Researcher: The target is a response regulator transcription factor from Carboxylicivirga, possibly just one domain of it: MNAATIFKVIIVDDCVAFGQSLQFLLSHMPQYEVLAILSDGKDVIEYPHLAQADLIIMDMSMPIINGVDAGKQINYILPDIKLVAVTQNNDMVCLRELVEAGFRGYVLKHSIVEDLANVLNAVLKNELAFPKELVLRNIL

The starting nanobody, numbered sequentially rather than by an antibody scheme, is: QVQLVESGGGLVQAGGSLRLSCAASGSISDADIVGWYRQAPGKQRELVAAILVFDLLMYADSVKGRFTLSRDNAKNTVYLQMNSLKPEDTAVYYCNVRGPGNYWGQGTQVTVSS

The predicted pose of the binder on its target:
């Protein structure tokens, strides 16, 4: 058997149903292993095994520490971790803020089945993975 | 405890259609994930289709465009509409409901003859 790299993923989202669905989706992608499902930015910053993660998929709207602020702190401490944002809709998304916080990709929650695998693959190749319409909206 | 009973399997010629039903003994509206798996002789059980959060639908690549998964929460029933059936779709099909517990049906045989 080839000793293929297994990428370690932390899910950070306060919606239990979304976290469970995301874990289920990832469980059908053999190159990923979910280390933890955490419910807030504070929980991820304080997570004892944070340094073991290759990827964090993080909700932007969390009550104690939001995803942008959590992302900034993680990126400062552990810049090798690839940050991927998830949101309910594009209305509150500022691409410049995400990129400055260290996020490498973005997935709309209602599109995770269609888009997640491609976004994760691109991000692991050190590419930026943001929807074209979001990039165009933030130009100029 | 939730009991799941599959029905609608049988013998069908290639190109034909079947509709599988999975009746639950209790409410499935609070289930996190509902779906169908299948297992052909000598093979591992594989996912066919699942309903995730926001009613997002996930399908195995081999069935996309041919199978449609749905549910009726008022009837506590999950459906799998299988069109354009192929011999390689021959398997025992299992309903699965995941939430506080993880429940499986006993399976229904689907046989597609060429």
């Amino acid at each position: 058997m080839n000793a293929a790299t297994i990428f370690k993923v932390i899910i950070v989202d306060d919606c239990v149903a979304f976290g469970q669905s995301l874990q289920f989706l990832l469980s059908h992608m053999p190159q990923y292993e979910v280390l933890a499902i955490l419910s807030d930015g504070k929980d991820v910053i304080e997570y004892p095994h944070l340094a073991q993660a290759d990827l964090i998929i993080m909700d932007m709207s969390m009550p104690i520490i939001n995803g942008v602020d959590a992302g900034k702190q993680i990126n400062y401490i552990l810049p090798d971790i690839k940050l991927v944002a998830v949101t309910q809709n594009n209305d509150m998304v500022c691409l410049r803020e995400l990129v400055e916080a260290g996020f490498r990709g973005y997935v709309l929650k209602h599109s995770i089945v269609e888009d997640l695998a491609n976004v994760l693959n691109a991000v692991l190749k050190n590419e930026l993975a943001f929807p074209k319409e979001l990039v165009l909206r933030n130009i100029l | 405890q939730v009991q799941l009973v599959e029905s609608g399997g049988g013998l069908v010629q290639a190109g034909g259609s079947l509709r599988l039903s999975c009746a639950a003994s209790g409410s499935i509206s609070d289930a996190d994930i509902v779906g169908w798996y299948r297992q052909a002789p000598g093979k591992q059980r594989e996912l066919v289709a699942a309903i995730l959060v926001f009613d997002l639908l996930m399908y195995a690549d081999s069935v996309k465009g041919r199978f449609t998964l749905s549910r009726d929460n008022a009837k506590n029933t999950v459906y799998l509409q299988m069109n354009s059936l192929k011999p390689e779709d021959t398997a025992v099909y299992y309903c699965n409901v995941r939430g506080p517990g993880n429940y499986w049906g006993q399976g229904t045989q689907v046989t597609v003859s060429s």

Where do they meet?

Modeller: Every structure and binding effect here is predicted, and nothing is measured. The target offers helical residues A17, F18, Q20, S21, F24, L25, H28, I112 and V113, plus loop residues Q88, K109 and H110. The binder's I33, L47, A50, L52, M58 and R98 gather around target F24. Its CDR2 also reaches A17, F18 and S21 through V53, and the stretch from K109 to V113 through F54 and L56.

Researcher: With that as the template, what does D32F do in the binder's CDR1?

Modeller: Predicted binding is improved. The aspartate meets only target Q20, while phenylalanine keeps that contact and extends to V16 and A17. An aromatic ring probably suits these small nonpolar side chains better than a charged group does. D32F enters the template.

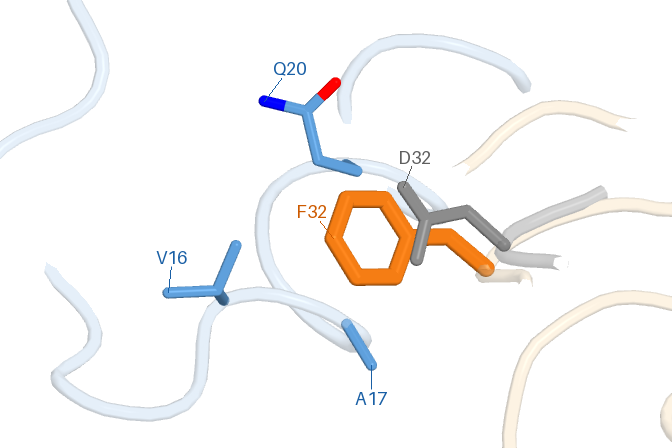
D32F beside target V16, A17 and Q20, with the old side chain gray, the new one orange and target residues blue. Throughout, dashed lines are the polar contacts of just the one model drawn; the text follows the consensus of the predictions, so the two can differ.

Researcher: What about R98Q, in CDR3?

Modeller: Predicted affinity falls sharply. Arginine lies against target F24, whereas glutamine only grazes it. Arginine's long chain and flat, positively charged tip can both pair well with an aromatic ring, which the shorter, neutral glutamine may be unable to match. R98 stays.

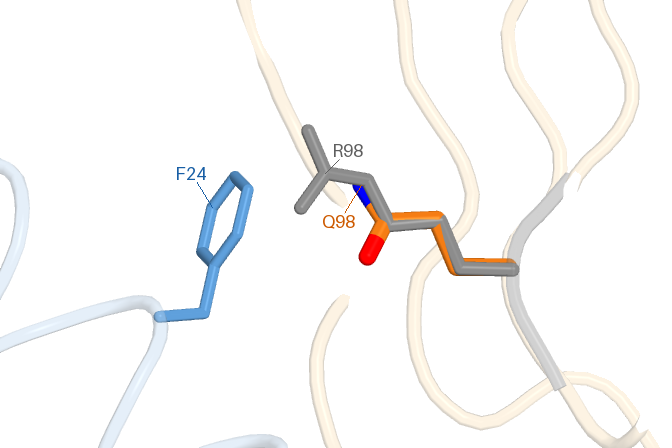
R98Q with target F24.

Researcher: And L57K, in CDR2?

Modeller: Predicted binding is essentially unchanged. Leucine and lysine alike only brush target V113, so this position seems peripheral enough to accept a charge. The template keeps L57.

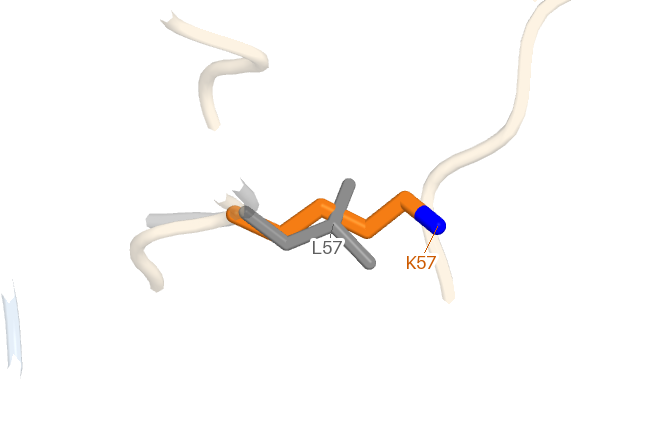
L57K, with no target residue near enough to be drawn.

Researcher: How does L56I fare next door?

Modeller: The mutant is predicted to bind much worse. Leucine touches target H110, I112 and V113, and isoleucine loses I112. The two are equally large and similarly hydrophobic, so shape is the likely issue: isoleucine branches closer to the backbone and fills the space differently. L56 is retained.

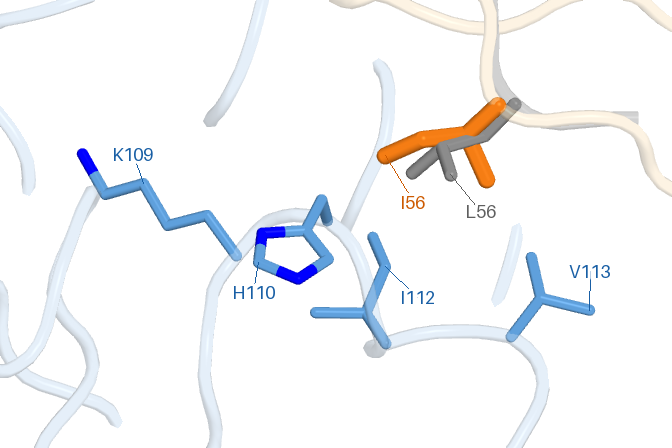
L56I with target K109, H110, I112 and V113.

Researcher: What happens with L52R, also in CDR2?

Modeller: Predicted binding is greatly reduced. The template's leucine rests on target F24, but the mutant cannot be placed reliably, so its contacts are unknown. A long, charged side chain may be hard to accommodate in this largely nonpolar spot. The edit is dropped.

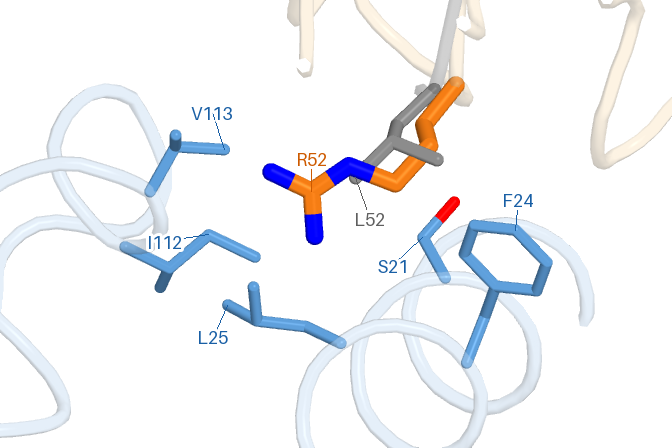
L52R laid onto the template's pose, with target S21, F24, L25, I112 and V113.

Researcher: Back in CDR3, what does R98L give?

Modeller: A large fall in predicted affinity. Leucine gives up the contact with target F24 and only skims Q20. Since both a polar and a nonpolar replacement fare badly, arginine's reach or charge probably matters. The template keeps it.

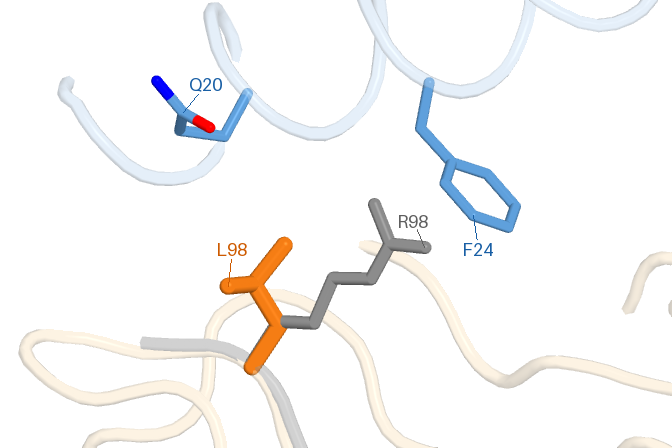
R98L with target Q20 and F24.

Researcher: What about V53A+F54L+P100T?

Modeller: This mutant is predicted to bind better. Alanine at 53 keeps target A17, F18 and the backbone hydrogen bond to S21, though it loses valine's packing against S21. Leucine at 54 keeps F18, K109 and H110 but not Q88. Neither proline nor threonine at 100, in CDR3, has a lasting target contact.

Binder L56 also loses target I112, so that contact alone is unlikely to explain the L56I result. Smaller side chains may let CDR2 settle more comfortably, but the contacts don't explain the gain, and no single edit can be credited. All three join the template.

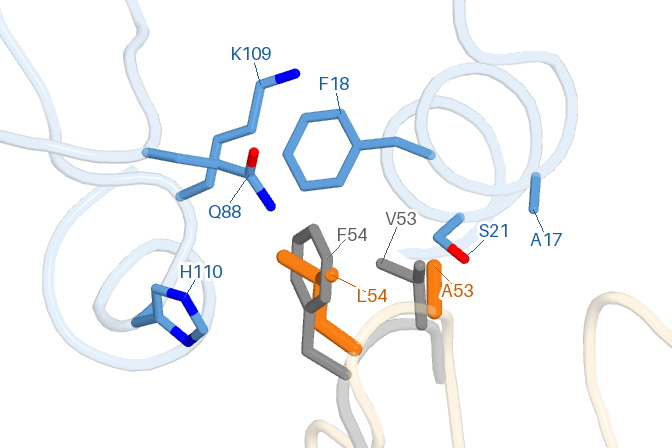
V53A and F54L with target A17, F18, S21, Q88, K109 and H110.

Researcher: And L52K+L56D+R98W?

Modeller: Predicted binding is strongly reduced, and no dependable bound arrangement emerges. In the template, L52 meets target S21 and F24, L56 meets H110 and V113, and R98 meets F24. Charges in place of both leucines could be costly to bury, and tryptophan changes both shape and charge at 98. Their effects can't be separated, and none is kept.

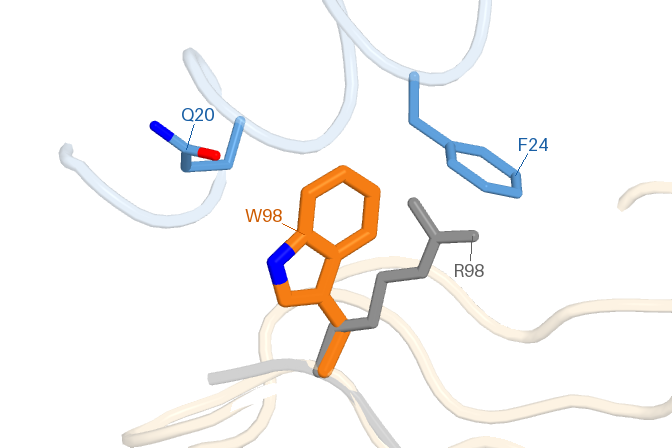
R98W, from the mutant laid onto the template's pose, with target Q20 and F24.

Researcher: How does F32V+A53P+M58L do?

Modeller: It is predicted to bind far worse. Valine at 32 retains target Q20 but loses V16 and A17. Proline at 53 keeps A17 and the backbone hydrogen bond, while trading F18 for packing against S21. Leucine at 58, in CDR2, holds F24 and L25 but exchanges H28 for V113. Elsewhere, binder L52 gains target L25, and binder L54 loses K109.

Removing the ring at 32 plausibly contributes, given the D32F result, but any of the edits could be responsible. The template stands.

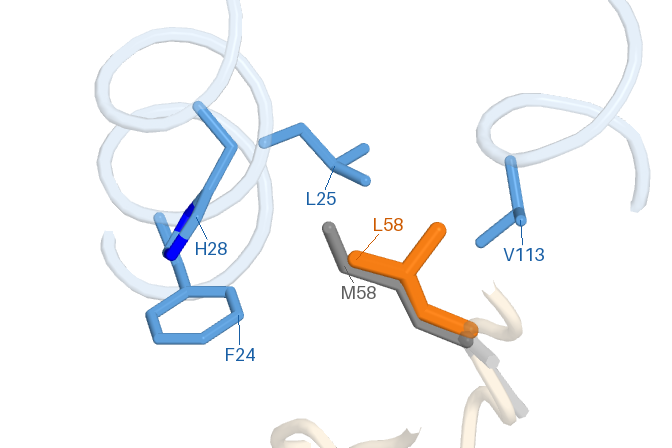
M58L with target F24, L25, H28 and V113.

Researcher: What does A53L+L54R+L57A do?

Modeller: Predicted affinity drops steeply, and the binder's position becomes uncertain. The template's A53 sits by target A17, F18 and S21, where leucine might be too bulky. Arginine at 54 would bring a positive charge near target K109, where leucine now lies alongside F18 and H110. L57 has little contact to lose. These are only possible causes, and all three edits are discarded.

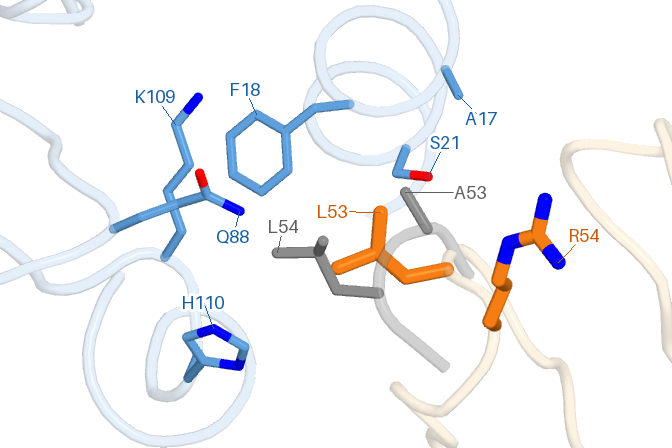
A53L and L54R laid onto the template's pose, with target A17, F18, S21, Q88, K109 and H110.

Researcher: And L56Y by itself?

Modeller: Predicted binding is much reduced. Leucine sits against target H110 and V113, while the tyrosine mutant has no trustworthy placement. Together with L56I, this suggests a space that fits leucine's shape and takes neither different branching nor a large ring. L56 remains.

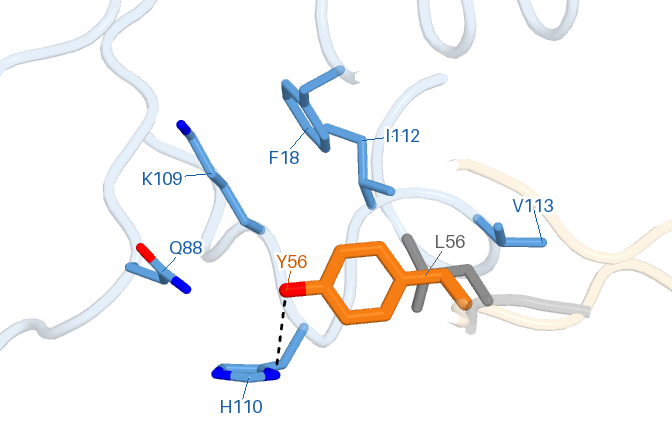
L56Y with target F18, Q88, K109, H110, I112 and V113.

Researcher: What is the result of L52H+M58F+R98W?

Modeller: The mutant is predicted to bind much worse, with no clear binding geometry. All three original residues touch target F24, with L52 also reaching S21, and M58 reaching L25 and H28. Rigid rings at all these positions may crowd F24, though the individual effects are unknown. The template is left as it is.

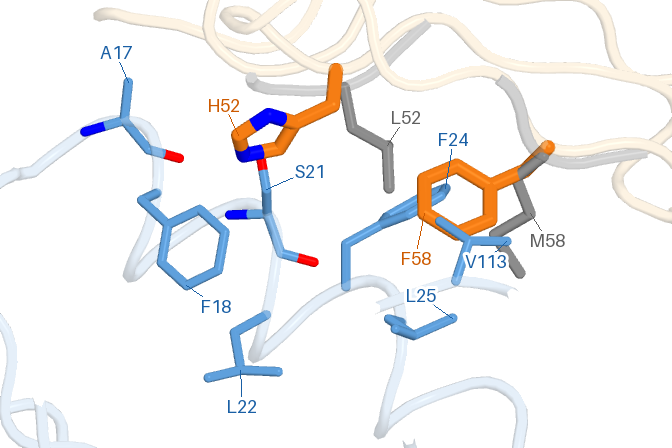
L52H and M58F laid onto the template's pose, with target A17, F18, S21, L22, F24, L25 and V113.

Researcher: What about A50G+L54M+L56F, all in CDR2?

Modeller: Predicted affinity falls a long way, and the modelled complex is too uncertain to read. Glycine removes the methyl group that A50 offers target F24. Methionine puts a more flexible chain where L54 meets F18, K109 and H110. Phenylalanine at 56 resembles the earlier tyrosine, making it a reasonable but unproven suspect. None carries forward.

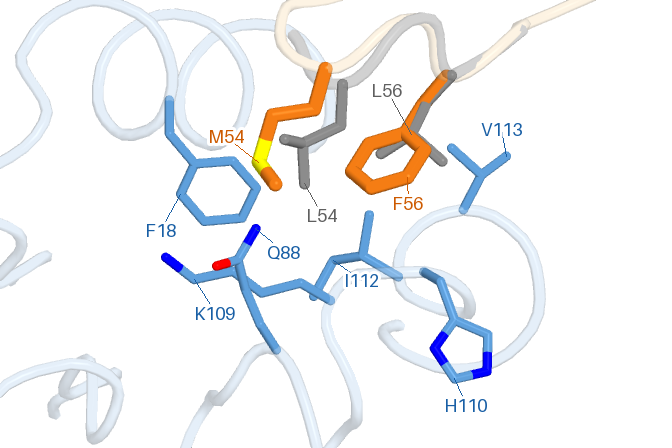
L54M and L56F with target F18, Q88, K109, H110, I112 and V113.

Researcher: How does L52T compare?

Modeller: Predicted binding is greatly reduced. Leucine contacts target S21 and F24, and with threonine the binder finds no convincing position. Both short threonine and long arginine fare badly here, so the common problem may be losing leucine's well-fitted nonpolar surface. L52 stays.

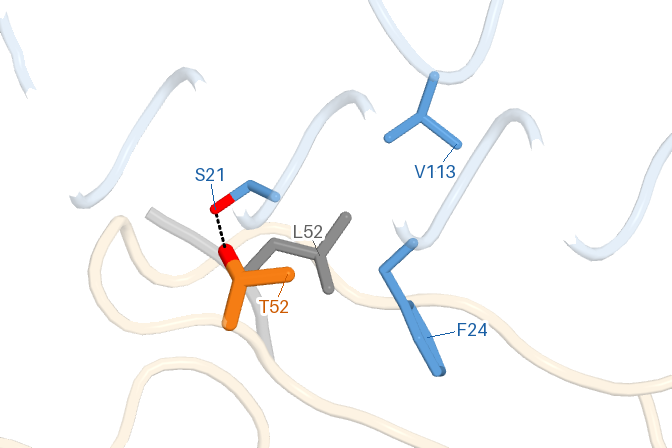
L52T with target S21, F24 and V113.

Researcher: And I33A, in CDR1?

Modeller: Predicted affinity rises. Alanine still touches target F24, as isoleucine does, and the main change is in its neighbour. Binder F32 loses target V16 but gains contact with S21 and F24, plus a backbone hydrogen bond to S21. Trimming residue 33 apparently lets CDR1 settle closer to the helix. I33A joins the template.

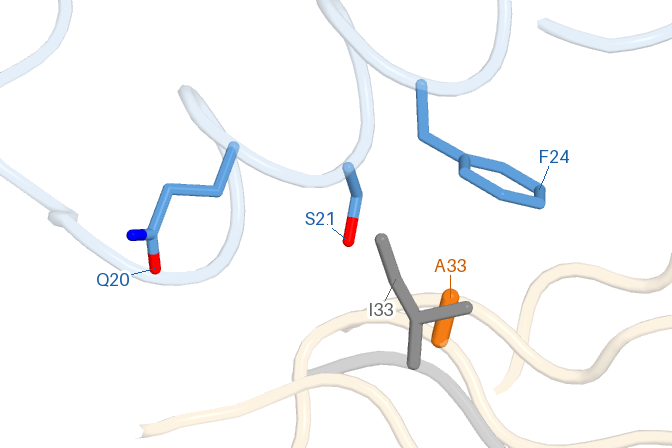
I33A with target Q20, S21 and F24.

Researcher: Which design comes out best overall?

Modeller: The one carrying D32F+I33A+V53A+F54L+P100T. It is predicted to bind far better than the start, and its modelled interface is confident.

Its sequence is: QVQLVESGGGLVQAGGSLRLSCAASGSISDAFAVGWYRQAPGKQRELVAAILALDLLMYADSVKGRFTLSRDNAKNTVYLQMNSLKPEDTAVYYCNVRGTGNYWGQGTQVTVSS

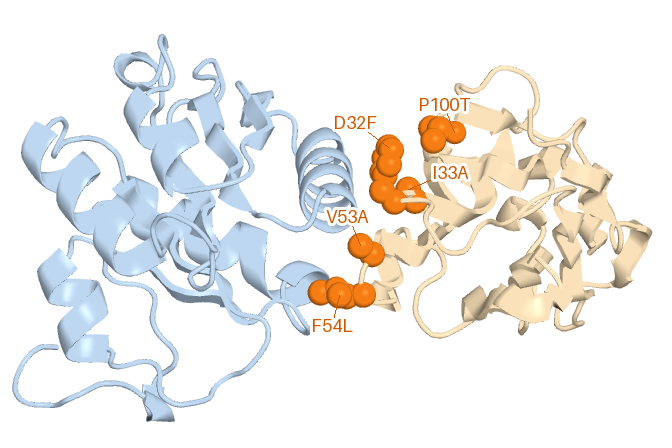
The final complex, with the target pale blue, the binder pale orange and side chains that differ from the start as orange spheres.

Researcher: What does this target want from a binder?

Modeller: The predictions favor a closely fitted, mostly nonpolar surface around target F24, supplied by binder F32, A33, L47, A50, L52, M58 and R98. Single edits support an aromatic ring at 32, a small residue at 33, leucine at 52 and 56, and arginine at 98. The backbones of binder F32 and A53 hydrogen bond to target S21, while binder L54 covers F18 and K109, and L56 meets H110.

The preference for A53, L54, A50 and M58 is less certain, because they change only in combinations, and L47 is never varied. Position 57 tolerates lysine, and 100 makes no steady contact. The predictions argue against polar or charged residues at 52, aromatic rings or isoleucine at 56, and shortening the arginine at 98. Fit appears to count for more than bulk, since a smaller side chain can leave room for its neighbour to engage the target.